# Substitutions in a nanobody against a cofactor biosynthesis domain

The target was a dinitrogenase iron-molybdenum cofactor biosynthesis domain-containing protein from Synergistota, possibly a single domain of it. Its binding site spanned a glycine-containing loop, neighbouring strands and the start of a helix.

Target sequence: MKKAAVALDGGVVSEHFGRTREFLFVTIEDGKETKRELLAPPGGEHVPGLFPNWVKSMGADTVVAGGMGAQAKNLFRSFGIEICTVPPMDAESAVKALLSGSLESVDKECDHGHGRTCGK

Starting nanobody: QVQLVESGGGLVQPGGSLRLSCAASGFTISDLYMGWYRQAPGKQRELVARFKLGGPAYYADSVKGRFTISGDNAKNTVYLQMNSLKPEDTAVYYCNALNLRVVTPSGTNNYWGQGTQVTVSS

A model of the two together, with the target as the first chain:
């Protein structure tokens, strides 16, 4: 069982993780989506670590966003949560790509991987 | 049965304005994410704007500040106000309804209209 947290603004993957207004949590079992929840994150967008800690508490193994700051990235890495950085795309397209194993992260911060597939 | 019917397309000069309409039936527009996509000849279909009525809207960078998505619950209709039109806005515009709460193998959480042509030319 795996769970992905998809940061959304207006039904599209959010370019700004820390200002995200909705998250779609997708539960995946044997490559199939079995559950989803569309939730608003906790208030207090200026609280350090609020969103990453909440995403961890929801049991996500992967977080999908268009971008996030270094502090959020460091927290997710310390939690063992995979960071998947994608260009703006429709939420359902992102979910379909996760399920088919074709969603690729464009994060270039680590030179060991490029275009790596998310949620594996 | 869900239906989405677009209207309001046409030929307009650069700098002009158009208002597209999407009349919805078979569901209430406040219940779903409503959006507009466009497809220019030889291009992939792209998301232009999306919102859930009463909430904040997403706009593609290419249209921010020029286009506005809105809705009228009483008429069950979604609009796209397009101002300061440019030749690169020329495309078929499609209305879309999306139910993000449905887990489905068939893709029944997405509904499309047939499209309306917008042409921006001198």
């Amino acid at each position: 069982m795996k769970k992905a947290a998809v940061a959304l603004d207006g039904g599209v993957v959010s370019e700004h993780f820390g200002r995200t207004r909705e998250f779609l949590f997708v539960t995946i079992e044997d490559g199939k989506e079995t559950k989803r929840e569309l939730l608003a994150p906790p208030g207090g967008e200026h609280v350090p670590g609020l969103f990453p800690n909440w995403v961890k508490s929801m049991g996500a193994d992967t977080v999908v966003a268009g971008g996030m700051g270094a502090q959020a990235k460091n927290l997710f890495r310390s939690f063992g949560i995979e960071i998947c950085t994608v260009p703006p795309m429709d939420a359902e397209s992102a979910v379909k790509a996760l399920l088919s194993g074709s969603l690729e992260s464009v994060d270039k911060e680590c030179d060991h991987g490029h275009g790596r597939t998310c949620g594996k | 049965q869900v239906q989405l019917v677009e209207s309001g397309g046409g030929l307009v000069q650069p700098g002009g304005s158009l208002r597209l309409s999407c009349a919805a039936s078979g569901f209430t527009i406040s219940d779903l994410y409503m959006g507009w996509y466009r497809q220019a000849p030889g291009k992939q279909r792209e998301l232009v704007a999306r919102f859930k009525l009463g909430g904040p809207a997403y706009y593609a960078d290419s249209v921010k500040g020029r286009f506005t998505i809105s809705g009228d619950n009483a008429k069950n209709t979604v609009y796209l106000q397009m101002n300061s039109l440019k030749p690169e806005d020329t495309a078929v515009y499609y209305c879309n309804a999306l139910n993000l709460r449905v887990v489905t193998p068939s893709g029944t959480n997405n509904y499309w209209g047939q499209g309306t042509q917008v042409t921006v030319s001198s």

Numbering ran sequentially along each chain, without an antibody scheme. All structures were computed, and each effect came from comparing modelled interfaces rather than from measurement.

Initially, the nanobody's CDR1 and CDR2 faced target Gly10 to Val12, Arg21 and Glu22. CDR3 reached from the strand carrying target Arg36 and Leu38 to helical Ala91 and Glu92. Each mutant was made from the current lead and compared with it.

## 1. p.Asn109Tyr

The CDR3 substitution p.Asn109Tyr was predicted to weaken binding. Binder Asn109 had hydrogen bonded to target Glu92, whereas the mutant could not be placed reliably. A bulky ring may have suited this polar spot less than a small amide.

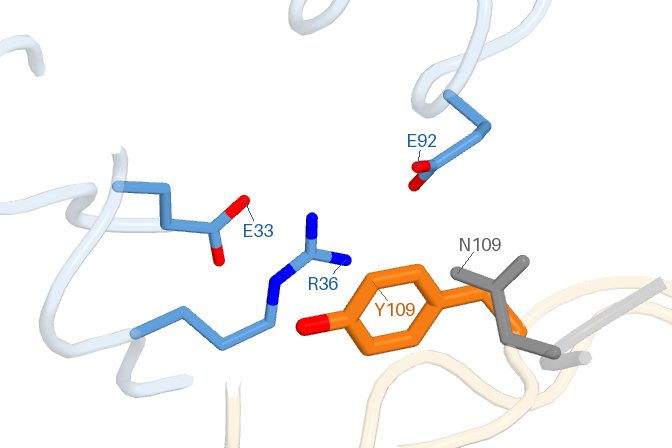
The p.Asn109Tyr substitution near target Glu33, Arg36 and Glu92, with the old side chain gray, the new one orange and target residues blue. Each close-up shows one of several predicted models, with close polar atoms joined by dashes; the text counts only contacts that most of the models share.

## 2. p.Tyr58Asn

In CDR2, p.Tyr58Asn was predicted to diminish binding. Binder Tyr58 had rested against target Val12, a nonpolar contact that a short amide would probably replace poorly. No dependable pose emerged, and the starting design stayed.

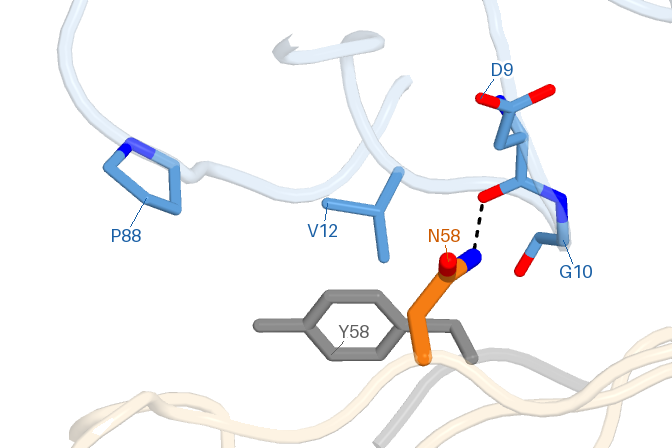
The p.Tyr58Asn substitution beside target Gly10, Val12 and Pro88.

## 3. p.Pro56Gly/p.Ala57His

The CDR2 pair p.Pro56Gly/p.Ala57His was predicted to strengthen binding and became the current lead. Binder Pro56 had packed against target Arg21, while Ala57 had lacked a consistent partner. Gly56 and His57 only brushed target Asp9 and Gly10, with Gly56 also grazing Arg21. Elsewhere, binder Leu100 gained packing against target Glu92. Removing proline may have let the loop settle differently, but neither substitution was tested alone.

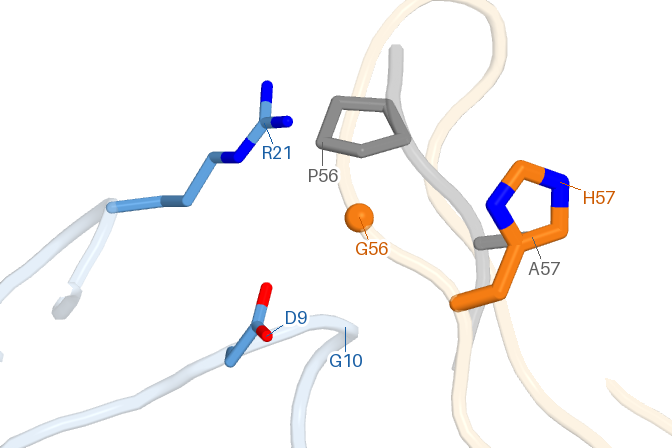
The p.Pro56Gly/p.Ala57His pair near target Asp9, Gly10 and Arg21.

## 4. p.Gly55Tyr/p.Leu98Phe

Binding was predicted to weaken with p.Gly55Tyr/p.Leu98Phe, in CDR2 and CDR3. Both original residues had scarcely reached the target. Tyr55 now packed against target Glu22 and Phe98 against Glu92, while binder Tyr33 and Leu100 gained target Leu38 and Leu24, respectively.

However, binder Arg50 lost target Gly11, Val103 lost Lys35, and Asn109 lost its hydrogen bond to Glu92. The added bulk may have displaced more useful contacts than it made.

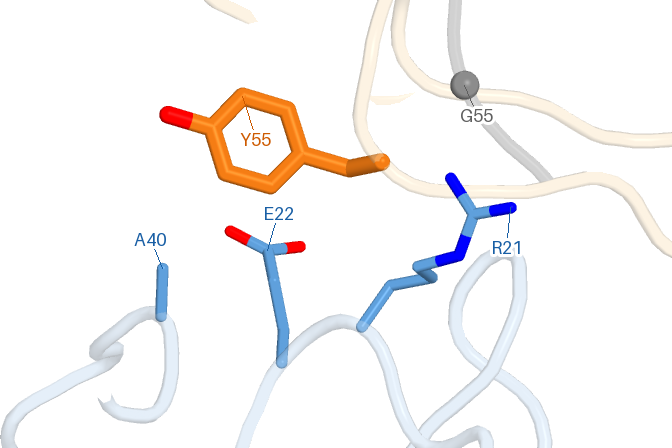
The p.Gly55Tyr substitution near target Arg21, Glu22 and Ala40.

## 5. p.Tyr58Phe

With p.Tyr58Phe, predicted binding was essentially unchanged, and the current lead was kept. Binder Phe58 still lay against target Val12, although Arg50 lost its packing on target Gly10. Together with the asparagine result, this suggested that the ring mattered more than its hydroxyl.

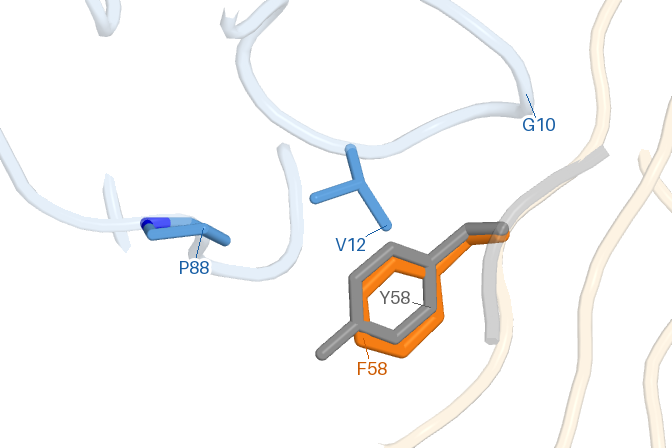
The p.Tyr58Phe substitution beside target Gly10, Val12 and Pro88.

## 6. p.Gly55Arg

On its own, p.Gly55Arg was predicted to boost binding, and it was carried forward. Binder Gly55 had only grazed target Arg21. Arg55 packed against Arg21 and Glu22, formed a salt bridge with Glu22 and made a backbone-to-backbone hydrogen bond with target Gly10. A long, positively charged side chain apparently suited this acidic strand residue, outweighing the loss of binder Arg50's packing on Gly10.

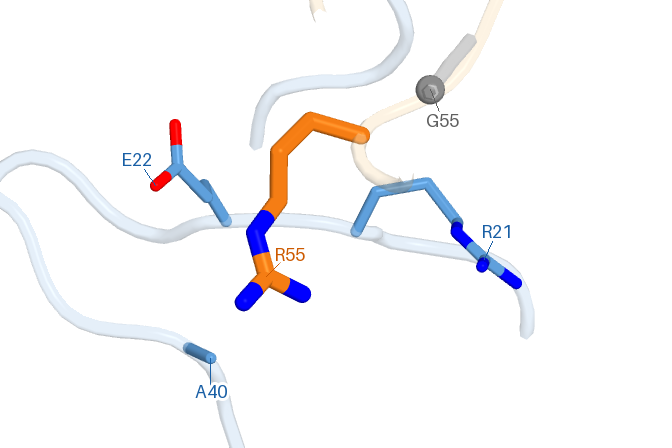
The p.Gly55Arg substitution beside target Arg21, Glu22 and Ala40.

## 7. p.Val102Thr/p.Val103Tyr

The CDR3 pair p.Val102Thr/p.Val103Tyr was predicted to weaken binding greatly. Binder Val102 had made a backbone hydrogen bond to target Arg36, and Val103 had nestled against target Glu33, Lys35 and Arg36. The mutant's placement was uncertain. Added polarity and bulk may have unsettled the loop's fit along this strand.

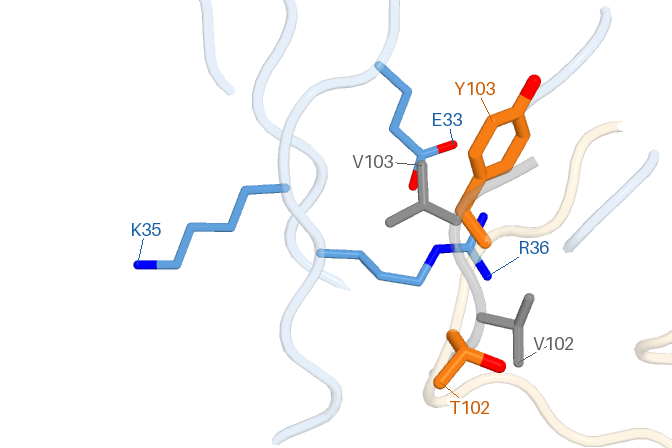
The p.Val102Thr/p.Val103Tyr pair near target Glu33, Lys35 and Arg36.

## 8. p.Arg101Ile/p.Val103Tyr

Combining p.Arg101Ile/p.Val103Tyr was predicted to diminish binding sharply. Binder Arg101 had lain against target Leu38, a contact that isoleucine might in principle preserve, but no credible complex resulted. Because Val103, with its own strand contacts, changed too, the loss could not be assigned to either substitution.

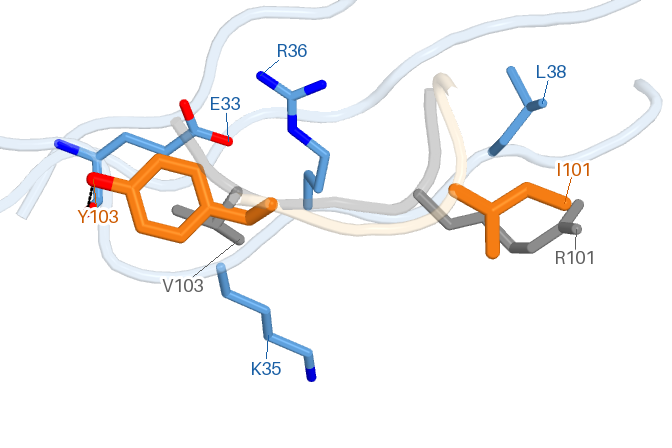
The p.Arg101Ile/p.Val103Tyr pair near target Glu33, Lys35, Arg36 and Leu38.

## 9. p.Val102Thr

Alone, p.Val102Thr was predicted to weaken binding severely. Threonine resembles valine in shape and could offer the same backbone hydrogen bond to target Arg36, yet the pose was unreliable. The old contact did not explain such sensitivity, which may have reflected this loop's conformation.

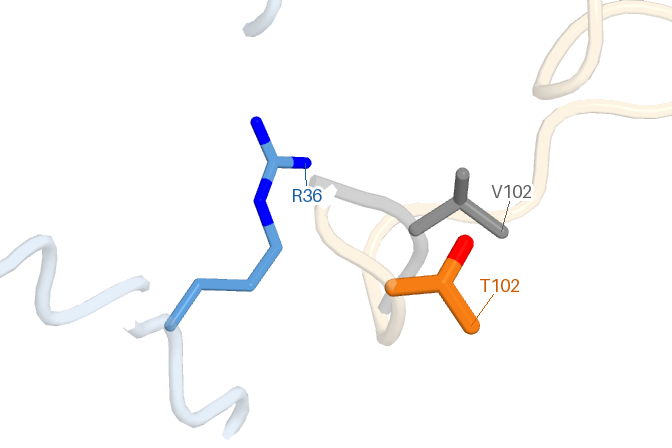
The p.Val102Thr substitution beside target Arg36.

## 10. p.Val102Phe

The substitution p.Val102Phe was predicted to diminish binding greatly and gave no trustworthy pose. Nonpolar character alone was therefore insufficient at binder position 102. In this loop, valine's compact shape may also have helped align the backbone with target Arg36.

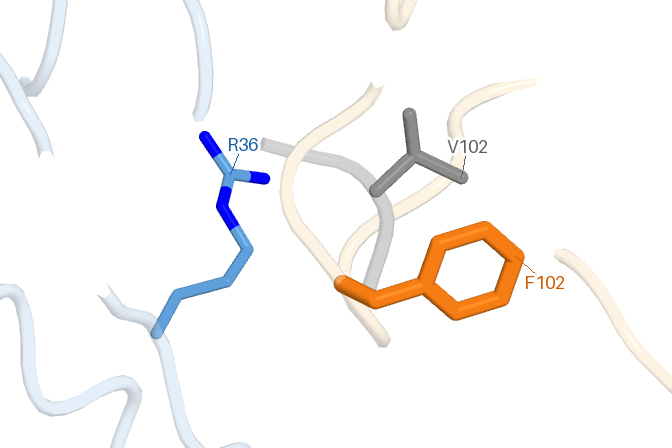
The p.Val102Phe substitution beside target Arg36.

## 11. p.Leu100Phe

At CDR3 position 100, p.Leu100Phe was predicted to weaken binding drastically. Binder Leu100 had packed against target Leu38 and Ala91 while making a backbone hydrogen bond to Arg36. The mutant could not be positioned with confidence, perhaps because a rigid ring fitted poorly between strand and helix.

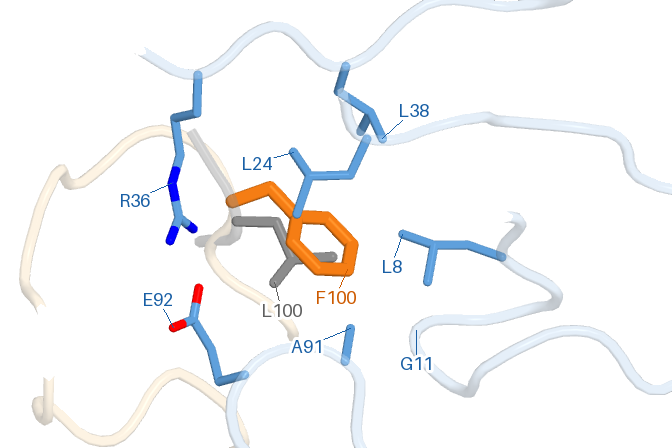
The p.Leu100Phe substitution among target Leu24, Arg36, Leu38 and Ala91.

## 12. p.Tyr33Asn

In CDR1, p.Tyr33Asn was predicted to diminish binding steeply. Binder Tyr33 had covered target Gly10 and Gly11 and hydrogen bonded to Glu22. Glycines expose a backbone surface that suits a flat ring, and asparagine was probably too short to serve both roles. No reliable pose remained.

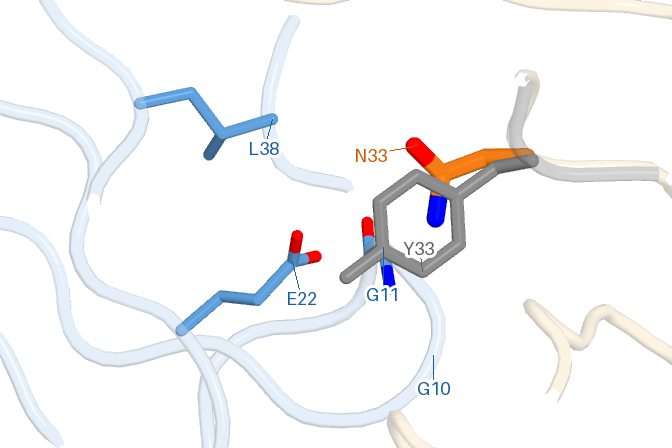
The p.Tyr33Asn substitution near target Gly10, Gly11 and Glu22.

## 13. p.Tyr58Thr/p.Val102Asp

Binding was predicted to weaken with p.Tyr58Thr/p.Val102Asp. The nanobody adopted a different pose, with Thr58 against target Ala40 rather than Val12. Binder Asp102 only skimmed target Arg36 and Glu92, losing valine's backbone hydrogen bond without forming a salt bridge. Either substitution could have caused the shift.

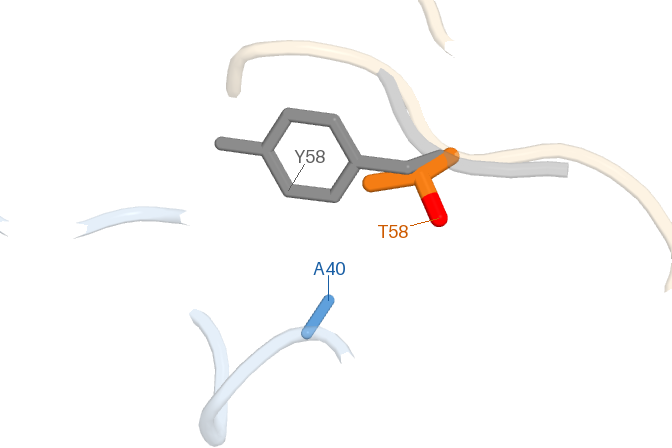
The p.Tyr58Thr substitution near target Ala40, with the old binder overlaid on the new pose.

## 14. p.Arg55His

The substitution p.Arg55His was predicted to weaken binding considerably. Binder His55 kept the backbone hydrogen bond with target Gly10 and the packing against Glu22, but lost the salt bridge and the Arg21 contact. Histidine is shorter and mostly neutral, so arginine's reach and charge probably underlay its advantage.

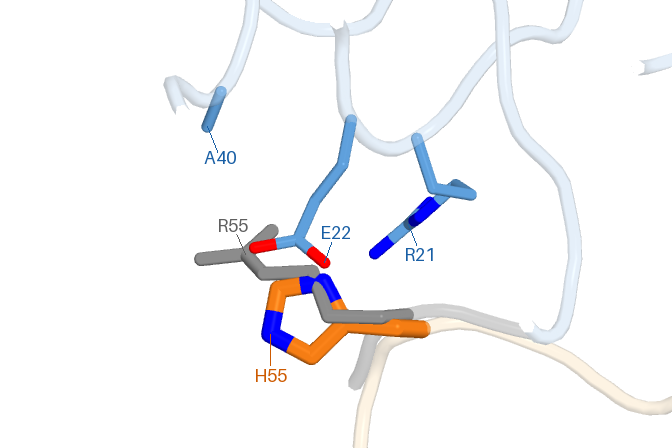
The p.Arg55His substitution beside target Arg21, Glu22 and Ala40.

## 15. p.Asn109Tyr

Applied to the current lead, p.Asn109Tyr was predicted to diminish binding greatly. Binder Tyr109 hydrogen bonded to target Glu92, as asparagine had, and also packed against it. These contacts left the loss unexplained.

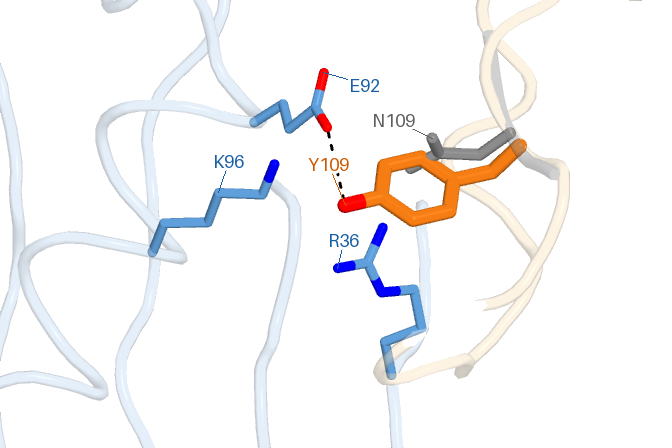
The p.Asn109Tyr substitution near target Arg36, Glu92 and Lys96.

## 16. p.Gly54Ala/p.Leu100Ile

Together, p.Gly54Ala/p.Leu100Ile were predicted to weaken binding sharply. Binder Gly54 in CDR2 had only brushed target Arg21, whereas Leu100 had engaged Arg36, Leu38 and Ala91. The mutant had no dependable placement. Alanine may have restricted the turn, or isoleucine's branching may have spoiled the fit, but the effects were not separated.

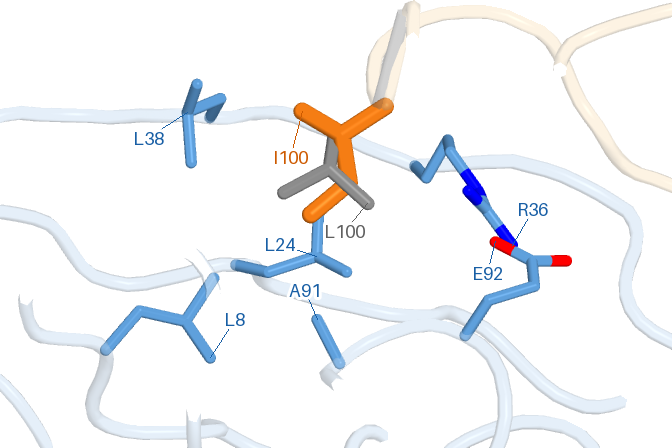
The p.Leu100Ile substitution among target Leu24, Arg36, Leu38 and Ala91.

## 17. p.Val102Thr/p.Val103Tyr/p.Asn110Pro

The CDR3 combination p.Val102Thr/p.Val103Tyr/p.Asn110Pro was predicted to boost binding greatly and became the current lead. Binder Thr102 only grazed target Arg36, and Tyr103 now supplied a backbone hydrogen bond to it. Unlike Val103, which had packed along the strand, Tyr103 lay against target Glu92 and Val95 on the helix.

Binder Asn109 lost its hydrogen bond to target Glu92, but framework Tyr37 gained one. Binder Arg50 gained a salt bridge with Glu92 and a hydrogen bond to the backbone of target Gly11.

Binder Pro110 made only faint contact with Glu92, where Asn110 had made nothing steady. Yet it was the sole difference from mutant 7, so it rescued that pair, probably by constraining the loop into a shape that accommodated them. Proline was never tested alone.

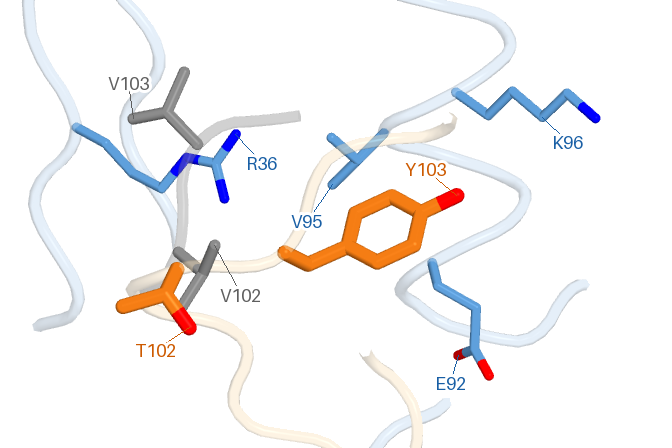
The p.Val102Thr/p.Val103Tyr substitutions near target Arg36, Glu92, Val95 and Lys96, with the old binder overlaid on the new pose.

## 18. p.Lys52Arg/p.Arg55Asn

The CDR2 pair p.Lys52Arg/p.Arg55Asn was predicted to diminish binding severely and was not kept. Binder Lys52 and Arg55 had both formed salt bridges with target Glu22, and the mutant gave no convincing pose. Losing the charge at position 55 would fit the histidine result, although the larger Arg52 may also have contributed.

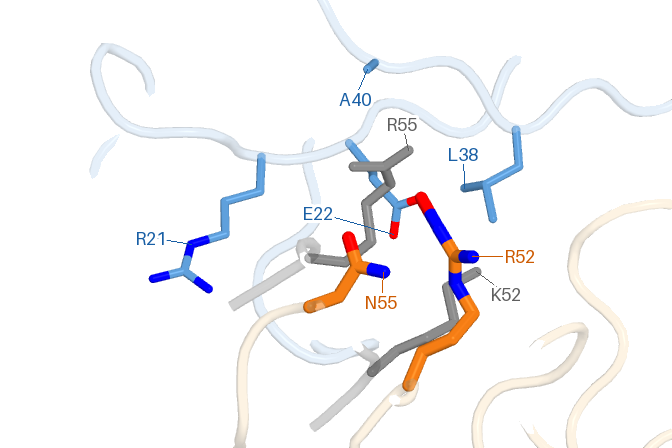
The p.Lys52Arg/p.Arg55Asn pair near target Arg21, Glu22, Leu38 and Ala40.

## The final design and the target's preferences

Mutant 17 was the best overall, carrying p.Gly55Arg/p.Pro56Gly/p.Ala57His/p.Val102Thr/p.Val103Tyr/p.Asn110Pro. Its interface was modelled with confidence, and it was predicted to bind far more strongly than the starting design.

Final nanobody: QVQLVESGGGLVQPGGSLRLSCAASGFTISDLYMGWYRQAPGKQRELVARFKLGRGHYYADSVKGRFTISGDNAKNTVYLQMNSLKPEDTAVYYCNALNLRTYTPSGTNPYWGQGTQVTVSS

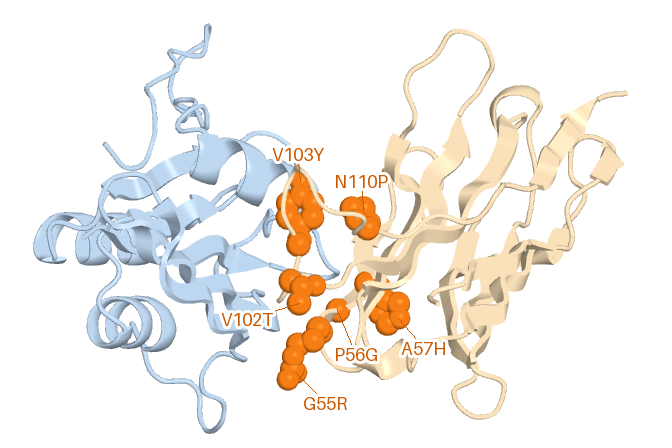
The final complex, with the target pale blue, the binder pale orange and side chains differing from the start as orange spheres.

The predictions favored aromatic rings over the target's Gly10 to Val12 loop: tyrosine at binder position 33, and tyrosine or phenylalanine at 58. They also favored charged and polar partners for the target's glutamates. Binder Lys52, Arg55 and Tyr33 engaged Glu22, while Arg50 and Tyr37 engaged Glu92.

In CDR3, the predictions favored leucine at 100, against target Leu24, Leu38 and Ala91, with backbone hydrogen bonding to Arg36. Tyr103 against target Val95 was favored only as part of the set with Thr102 and Pro110.

The changes to avoid, on these predictions, were small polar replacements for binder Tyr33 or Tyr58, loss of the positive charge at 55, phenylalanine at 100 and tyrosine at 109. Replacing Val102 or Val103 without Pro110 was likewise disfavored in every mutant tried.